Fitting a small helical binder to a phage protein's tryptophan loop

A tryptophan sits in a loop of this phage protein, offering a broad aromatic ring a few residues away from a pair of aspartates. That loop and its neighbours are the site for a 64-residue minibinder.

The target: MTAAVGFPDAEQVAENLLADLGYACKWLPDDLEANLPVLLVTRIGGTDDGVTDRAEVQVDVWHVDRPQAWALASKVRDRINVLASGGDVAGVWVDHARVLVAGQQIPTENPDDRRVVQTVRIDMRPPL

The starting binder: SDAEEDAFDAVLMPIIKMLHRFLEAHADQPGDPVVIAARDLSNSLTVLYYLMQRRKRERERARQ

Here is the predicted structure of the unmutated complex.
């Protein structure tokens, strides 16, 4: 999914918001292991009403082991929660953000799956 | 088998790299359905490759 017309690019905002937590990206690097920790942002939904875009963005995190992946997911949640009352992300004002679906892990029979998935909402208006 | 997996890996990485070059070349067209599909595919193949590499390392460790 791409940005709503006339509104800031929600994937770019999410990428910028999370850039200091690891390798934030819109598509995975070809050597995922070498770039850990990785944060992948994907707009999966959300609508605008012409005034506010209420983007739904999936955030996938990978880390070197399961505890660190969950810790990184917790840091993402904390970062999103800071924006609950609004805030600036690299020059884009976010009116509100919150976690829609808390951290989830893709089931596996082997504990080597070091990926945690969250869905967040980011509310934005057109730039001034 | 290990040999079949190694052959599969050898095909996957060049395809992933081609997809990344395509995505880089079309970064200004994020709404293009072909670009959207290429992005989804790139992510899926990269995850597959990553998981295969981890499984190989586990097998090698078990032999040594």
């Amino acid at each position: 999914m791409t940005a709503a017309v006339g509104f800031p690019d929600a994937e770019q905002v999410a990428e910028n918001l999370l850039a200091d937590l690891g390798y934030a990206c819109k598509w995975l690097p070809d050597d995922l292991e070498a770039n850990l920790p990785v944060l992948l942002v994907t707009r999966i939904g959300g609508t605008d009403d012409g005034v506010t875009d209420r983007a739904e963005v999936q955030v996938d995190v990978w880390h070197v082991d399961r505890p660190q992946a969950w810790a990184l997911a917790s840091k993402v949640r904390d970062r999103i929660n800071v924006l609950a009352s609004g805030g600036d992300v690299a020059g884009v004002w976010v009116d509100h953000a919150r976690v829609l679906v808390a951290g989830q892990q893709i089931p596996t029979e082997n504990p080597d799956d070091r990926r945690v998935v969250q869905t967040v909402r980011i509310d934005m208006r057109p730039p001034l | 088998s290990d040999a079949e997996e190694d052959a599969f890996d050898a095909v996957l990485m060049p395809i992933i790299k081609m997809l990344h070059r395509f995505l880089e070349a079309h970064a200004d067209q994020p709404g293009d359905p072909v670009v959207i599909a290429a992005r989804d595919l790139s992510n899926s193949l990269t995850v597959l490759y990553y998981l295969m590499q981890r499984r190989k390392r586990e097998r090698e460790r078990a032999r040594q």

The binder meets the site with two helices. The first lies against the target's loop from Trp27 to Asp30, while the second spans target residues including Glu11, Leu28, Glu33 and Trp62. Each variant is made from the best design so far, the parent, and compared with it. All the structures and outcomes here are computed at the modelled interface, and none is measured.

1. After R39V, Y49N and E58Y, the binder is predicted to lose affinity relative to the parent. Its Arg39, on the second helix, forms a salt bridge with the target's Glu11 and hydrogen bonds to the backbone of Lys26 and Val41. Valine can do neither and just rests against Trp27. The binder's new Asn49 grazes target Asp30, and its Tyr58 hydrogen bonds to target Arg114. Losing the arginine's network is the likeliest cost.

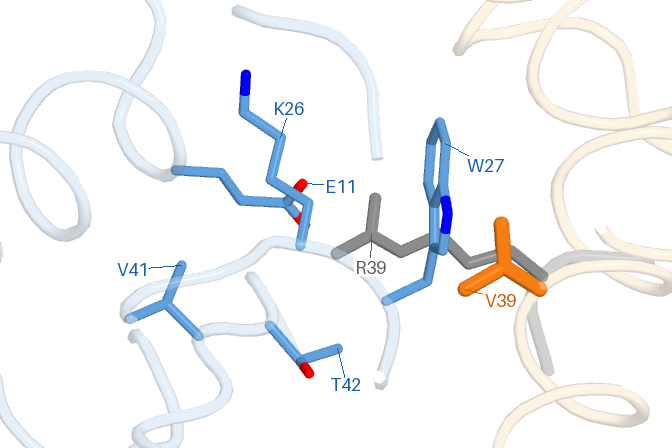
R39V, with the old side chain in gray, the new one in orange, and target residues including Glu11, Lys26 and Val41 in blue. Throughout, dashed lines are the polar contacts of just the one model drawn; the discussion ignores those that don't recur across predictions.

2. If the binder takes on T46A and Q53R, its modelled engagement with the target is enhanced. On its second helix, Ala46 sits against the target's Leu28 as threonine does, and neither residue at 53 makes a steady contact here. A small nonpolar group may suit leucine better, but the contacts don't reveal which change helps. This becomes the parent.

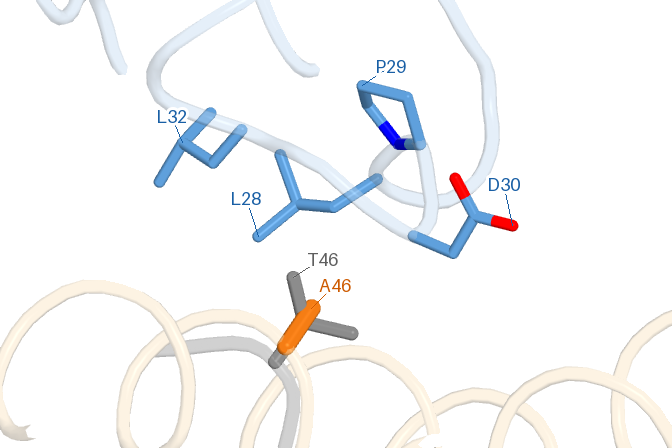
T46A beside the target's Leu28, Pro29, Asp30 and Leu32.

3. The H20A variant's predicted binding falls far short of the parent's. The binder's His20, on the first helix, lies against the target's Trp27, Pro29 and Asp30 and hydrogen bonds to the backbone of Leu28. Alanine only brushes Trp27, and binder Lys17 loses its salt bridge to Asp30 too. A methyl group seems too little to hold this loop.

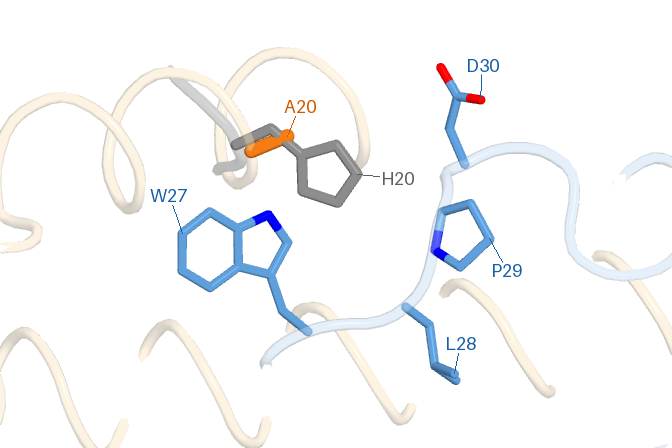
H20A beside the target's loop from Trp27 to Asp30.

4. Per the model, binding after H20A, A46V and R53Q moves sharply downward. The binder shifts, leaving its Ala20 without steady contact and its Asn43 off the target's Leu40. Its Val46 grazes target Asp60 instead of meeting Leu28, and position 53 stays unengaged. H20A is costly alone, so this says little about the other two changes.

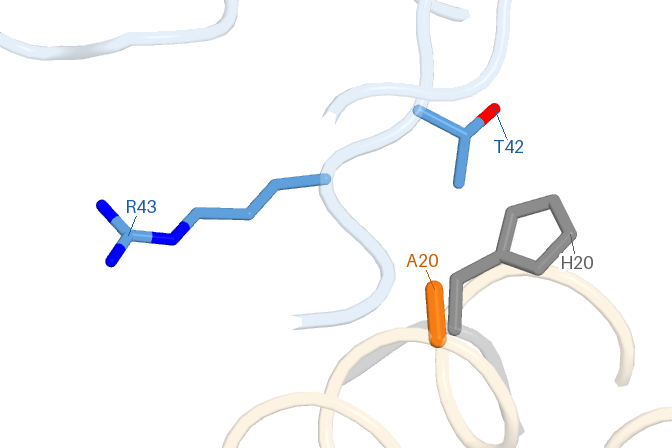
H20A, with the old binder laid onto the new pose near the target's Thr42 and Arg43.

5. On this prediction, H20N makes binding stronger. The binder's Asn20 keeps the Trp27 contact and the hydrogen bond to Leu28's backbone, while giving up Pro29 and Asp30. Binder Lys17 now settles against Asp30. The compact amide may supply the same bond with an easier fit than the histidine ring. The change is carried forward.

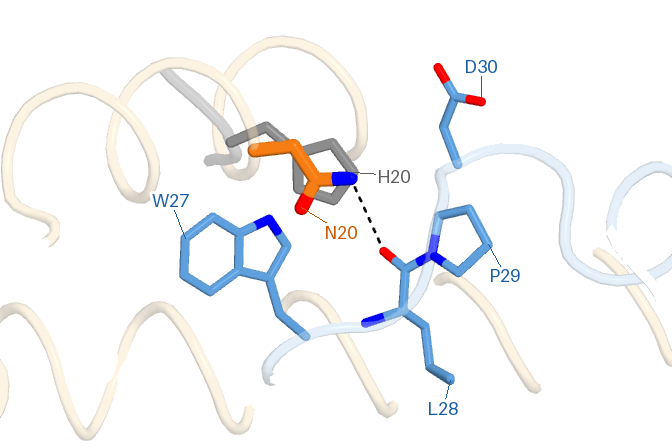
H20N next to the target's Trp27, Leu28, Pro29 and Asp30.

6. In this model, R39M and L51M leave the binder much worse at binding the target. No reliable pose emerges, so the new contacts are unknown. In the parent, binder Arg39 pairs with the target's Glu11 and binder Leu51 touches Asp112. Methionine has much of arginine's length but no charge, which makes position 39 the natural suspect.

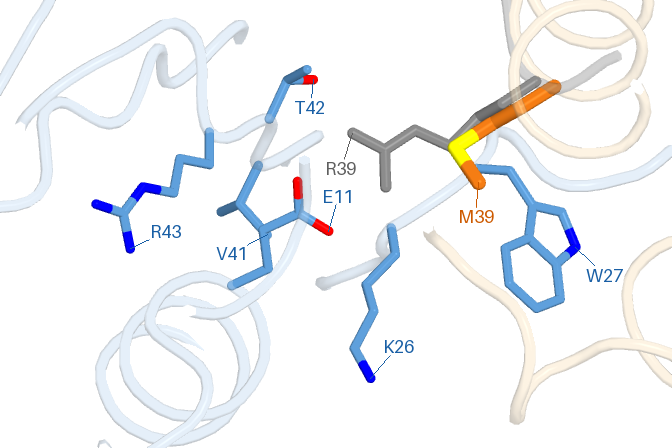
R39M with the target's Glu11, Lys26, Trp27 and Val41.

7. After N20F, A27E and R53Q, the binder shows a large loss in predicted affinity. Its Phe20 lies against the target's Trp27 and Pro29 but cannot hydrogen bond to Leu28. Glu27, in the binder's loop, leans on Trp27, position 53 still lacks a steady partner, and binder Met13 leaves Asp30. Added contact apparently fails to replace the lost interactions.

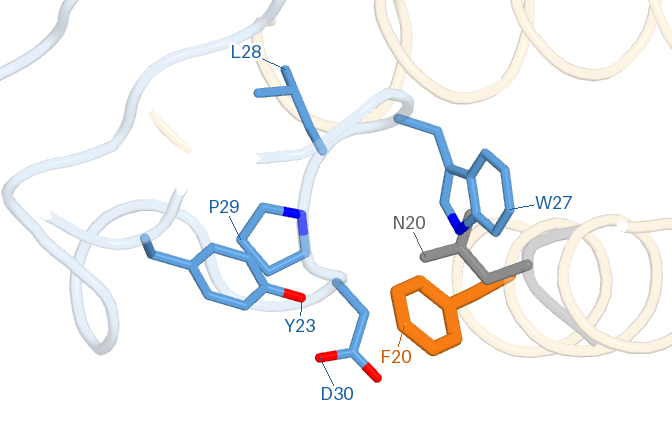
N20F among the target's Tyr23, Trp27, Leu28 and Pro29.

8. If the binder takes on F22Y, its computed engagement is essentially preserved. Neither ring at this first-helix position makes steady contact with the target, so the added hydroxyl presumably has little to act on. The parent stays.

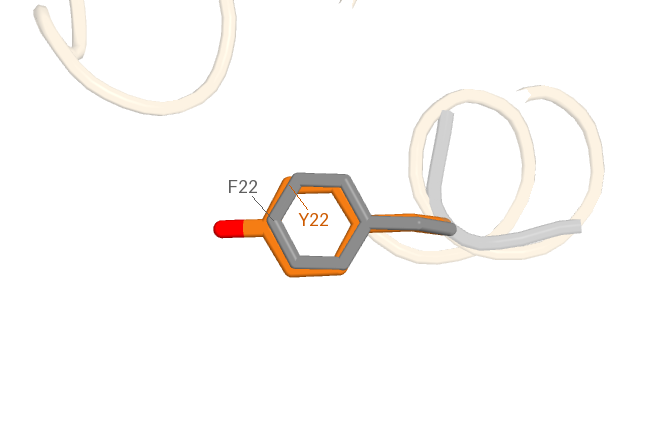
F22Y, with no target residue close enough to draw.

9. The variant with L23V, E24Q and E58D is predicted to underperform the parent by a wide margin. Binder positions 23 and 24 both still touch the target's Trp27, and Asp58 loses only a glancing contact with target Arg114. The shorter valine might cover the ring less well, but the contacts don't explain a drop this large.

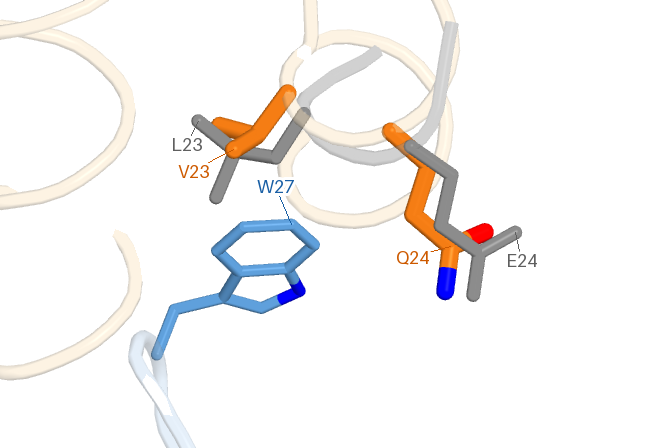
L23V and E24Q beside the target's Trp27.

10. Per the model, R39N and N43I send binding steeply downward. The binder's Asn39 loses the bridge to Glu11. Its Ile43 touches the target's Leu28, Leu40 and Trp62, but gives up asparagine's Trp27 contact and its hydrogen bond to Leu28's backbone. Binder Asn20 and Arg21 gain polar links to Asp30, while other contacts with Trp27, Leu28 and Asp112 vanish. Removing two polar anchors together probably outweighs the gains.

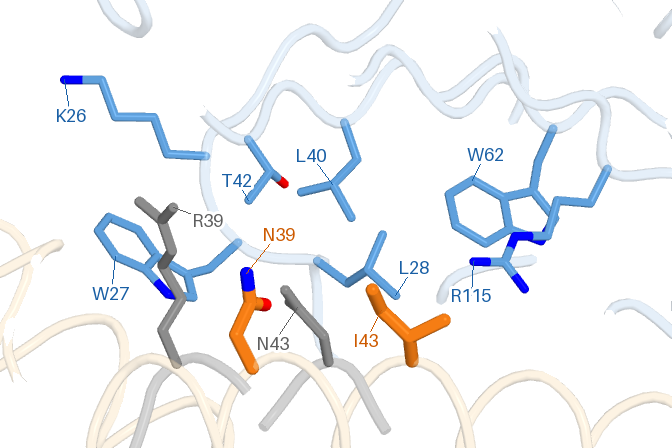
N43I and R39N with the target's Lys26, Trp27, Leu28, Leu40 and Trp62.

11. On this prediction, M13Q, K17R and E24D strengthen binding. Along the binder's first helix, Gln13 adds a hydrogen bond to the target's Asp30, Arg17 adds a salt bridge to it, and Asp24 hydrogen bonds to Trp27. Binder Tyr50 also comes against target Trp62. Simple contacts become matched polar pairs, a plausible source of the gain, though no one change can be credited. All three pass into the new parent.

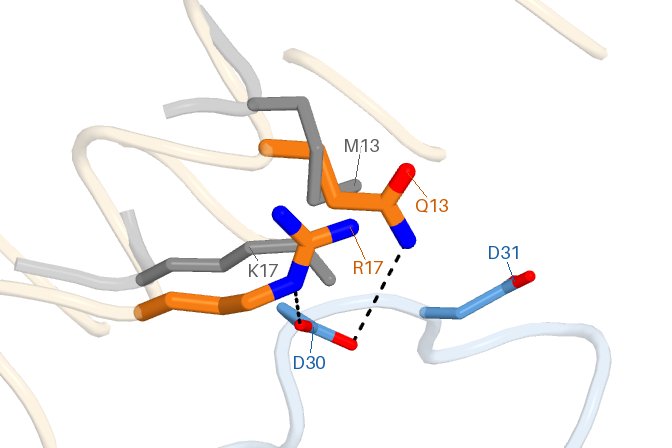
M13Q and K17R near the target's Asp30 and Asp31.

12. In this model, Q13H, R17Y and L51K appear to make the binder far worse at binding. The pose shifts, and none of the three new side chains holds a steady contact. Both polar links to the target's Asp30 go, as does binder Asn43's contact with Leu28. The rings seem poor substitutes for flexible donors around a carboxylate, although the lysine may share the blame.

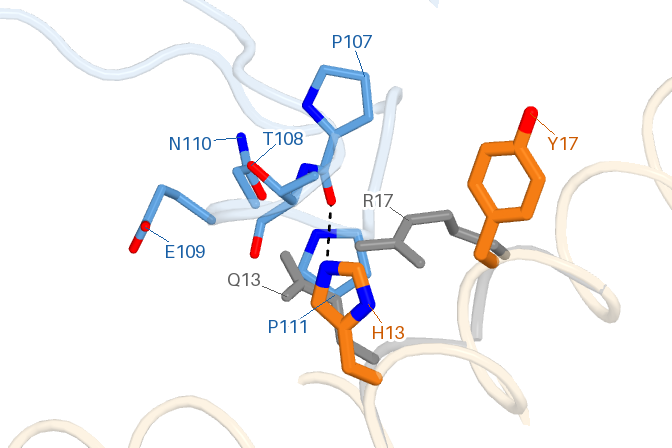
Q13H and R17Y, with the old binder laid onto the new pose near the target's Pro107 to Pro111.

13. After N20Q, the binder's predicted affinity drops far below the parent's. Its Gln20 still hydrogen bonds to the target's Leu28 backbone, but touches Asp30 instead of Trp27, and binder Tyr50 loses Trp62. The bond alone is evidently not enough. Histidine and asparagine both make it while touching Trp27, and glutamine's extra methylene may spoil that geometry.

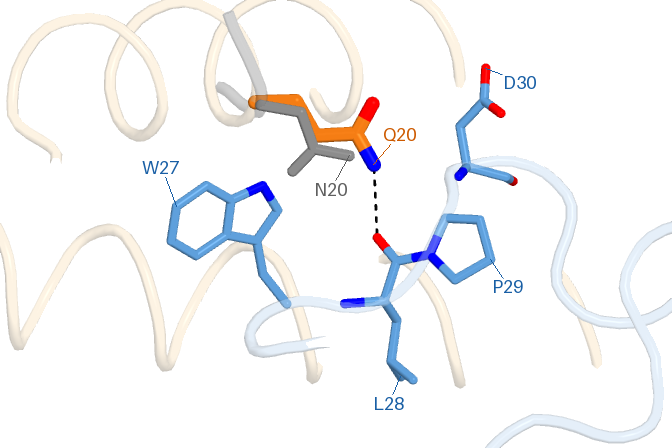
N20Q alongside the target's Trp27, Leu28, Pro29 and Asp30.

14. If the binder takes on L23Y, its modelled engagement is badly impaired. Tyrosine touches the target's Trp27 as leucine does, but binder Asp24 loses its hydrogen bond to that ring and binder Arg39 loses contact with it. The bulkier side chain probably disturbs how its neighbours fit around the tryptophan.

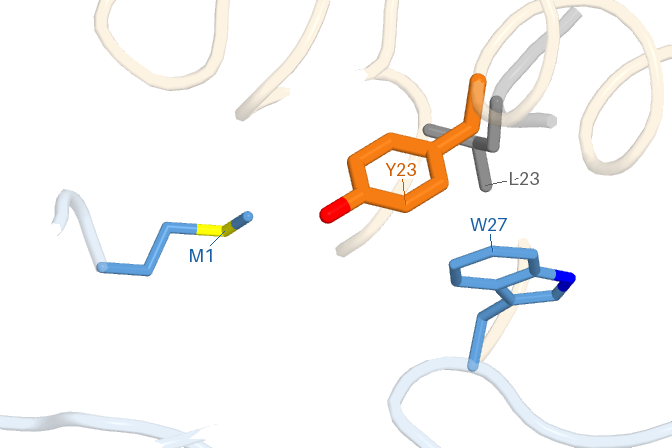
L23Y near the target's Met1 and Trp27.

15. The variant with Q13F, R39H and R57Q greatly underperforms the parent in predicted binding. The model cannot place it with confidence. In the parent, these three binder positions pair with the target's Asp30, Glu11 and Glu33 respectively. Stripping partners from three acidic residues at once could well explain the result.

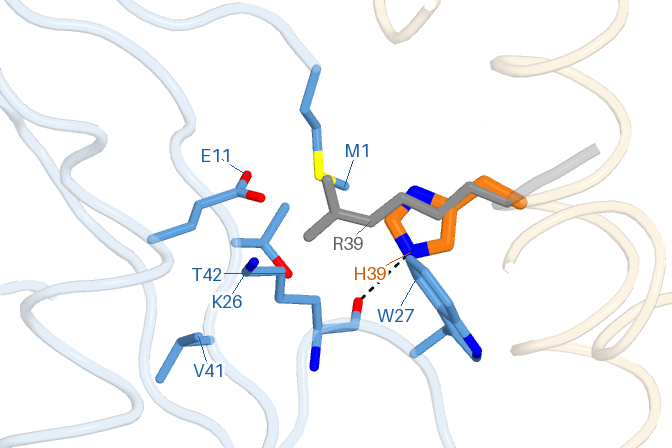
R39H with the target's Glu11, Lys26, Trp27 and Val41.

16. Per the model, binding after D24G, A46L and Y49E falls a long way, again with no dependable pose. In the binder, glycine removes the hydrogen bond to Trp27 and may loosen the helix. Leucine may crowd the target's Leu28, and glutamate brings negative charge to a position bordering target Asp30 and Asp31. Any of these could contribute.

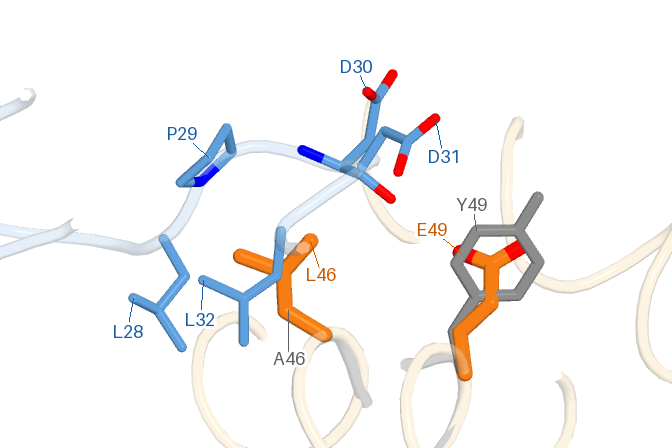
A46L and Y49E, laid onto the parent's pose beside the target's Leu28, Asp30 and Asp31.

17. On this prediction, D24Y, R39S and A46L make binding much weaker. The binder docks differently, with its Tyr24 at the target's His96 and Asp123 and its Leu46 against Trp93 and Arg125. Its Ser39 has no steady partner. With the original contacts of all three positions gone, the new ones appear to be poor compensation.

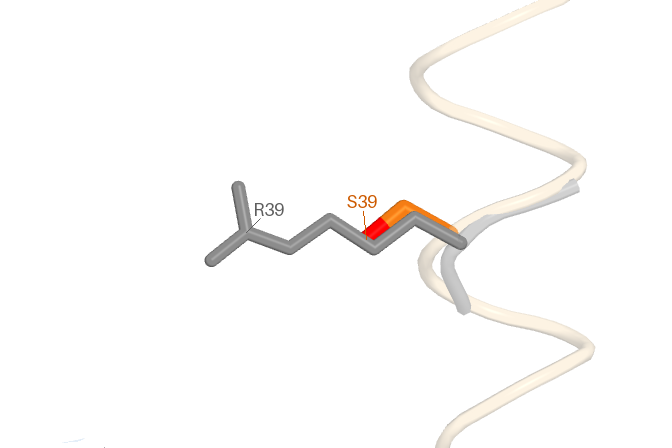
R39S, with the old binder laid onto the new pose and no target residue close enough to draw.

18. In this model, L51Q leaves the binder about as good at binding as before. Leucine, on the second helix, only skims the target's Asp112, while glutamine hydrogen bonds to it. A bond at the interface's edge may gain little over bonding to water. The change is not kept.

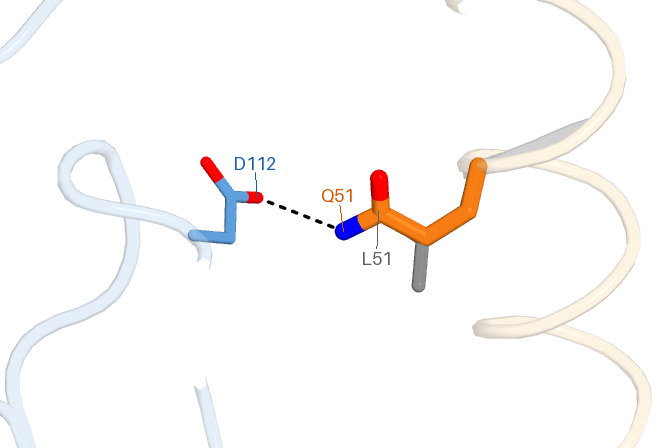
L51Q beside the target's Asp112.

The best design is variant 11, which carries M13Q, K17R, H20N, E24D, T46A and Q53R. Its interface is modelled with confidence, and it is predicted to bind far better than the start.

Its sequence: SDAEEDAFDAVLQPIIRMLNRFLDAHADQPGDPVVIAARDLSNSLAVLYYLMRRRKRERERARQ

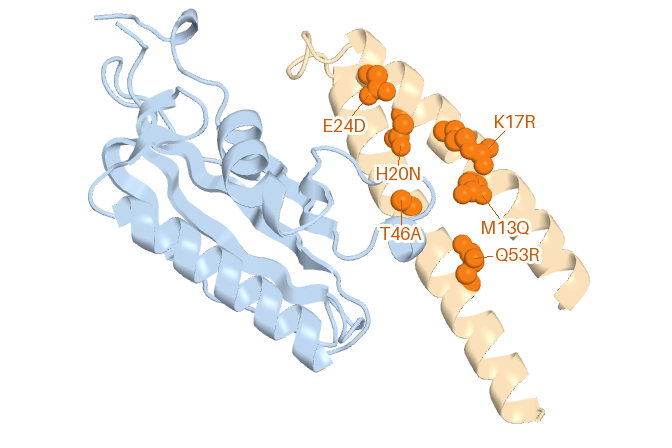
The final complex, with the target in pale blue, the binder in pale orange and the changed side chains as orange spheres.

The predictions favor a binder that fits closely around the target's Trp27 and bonds to the backbone beside it. Position 20 gives the clearest evidence: asparagine does best, touching Trp27 while bonding to Leu28, and alanine and glutamine each fare far worse. The binder's Leu23 and Asp24 flank the ring, its Asn43 makes another bond to Leu28's backbone, and a small residue at 46 rests on that leucine. Binder Tyr50 covers the target's Leu32, Glu33 and Trp62.

Around this core, the model favors hydrogen bond donors and positive charge facing the target's acids. Binder Gln13 and Arg17 meet Asp30, and in the final structure Arg53, Arg54 and Arg57 pair with Asp31, Asp112 and Glu33 respectively. Binder Arg39 bridges to Glu11 while bonding to the target's backbone, and every variant that replaces it ranks lower, though always with other changes present.

The predictions argue against changing the length of the amide at 20 or putting tyrosine at 23. Less directly, they also discourage bulk at 46 and trading the polar side chains at 13, 17, 39 and 43 for rings or nonpolar groups.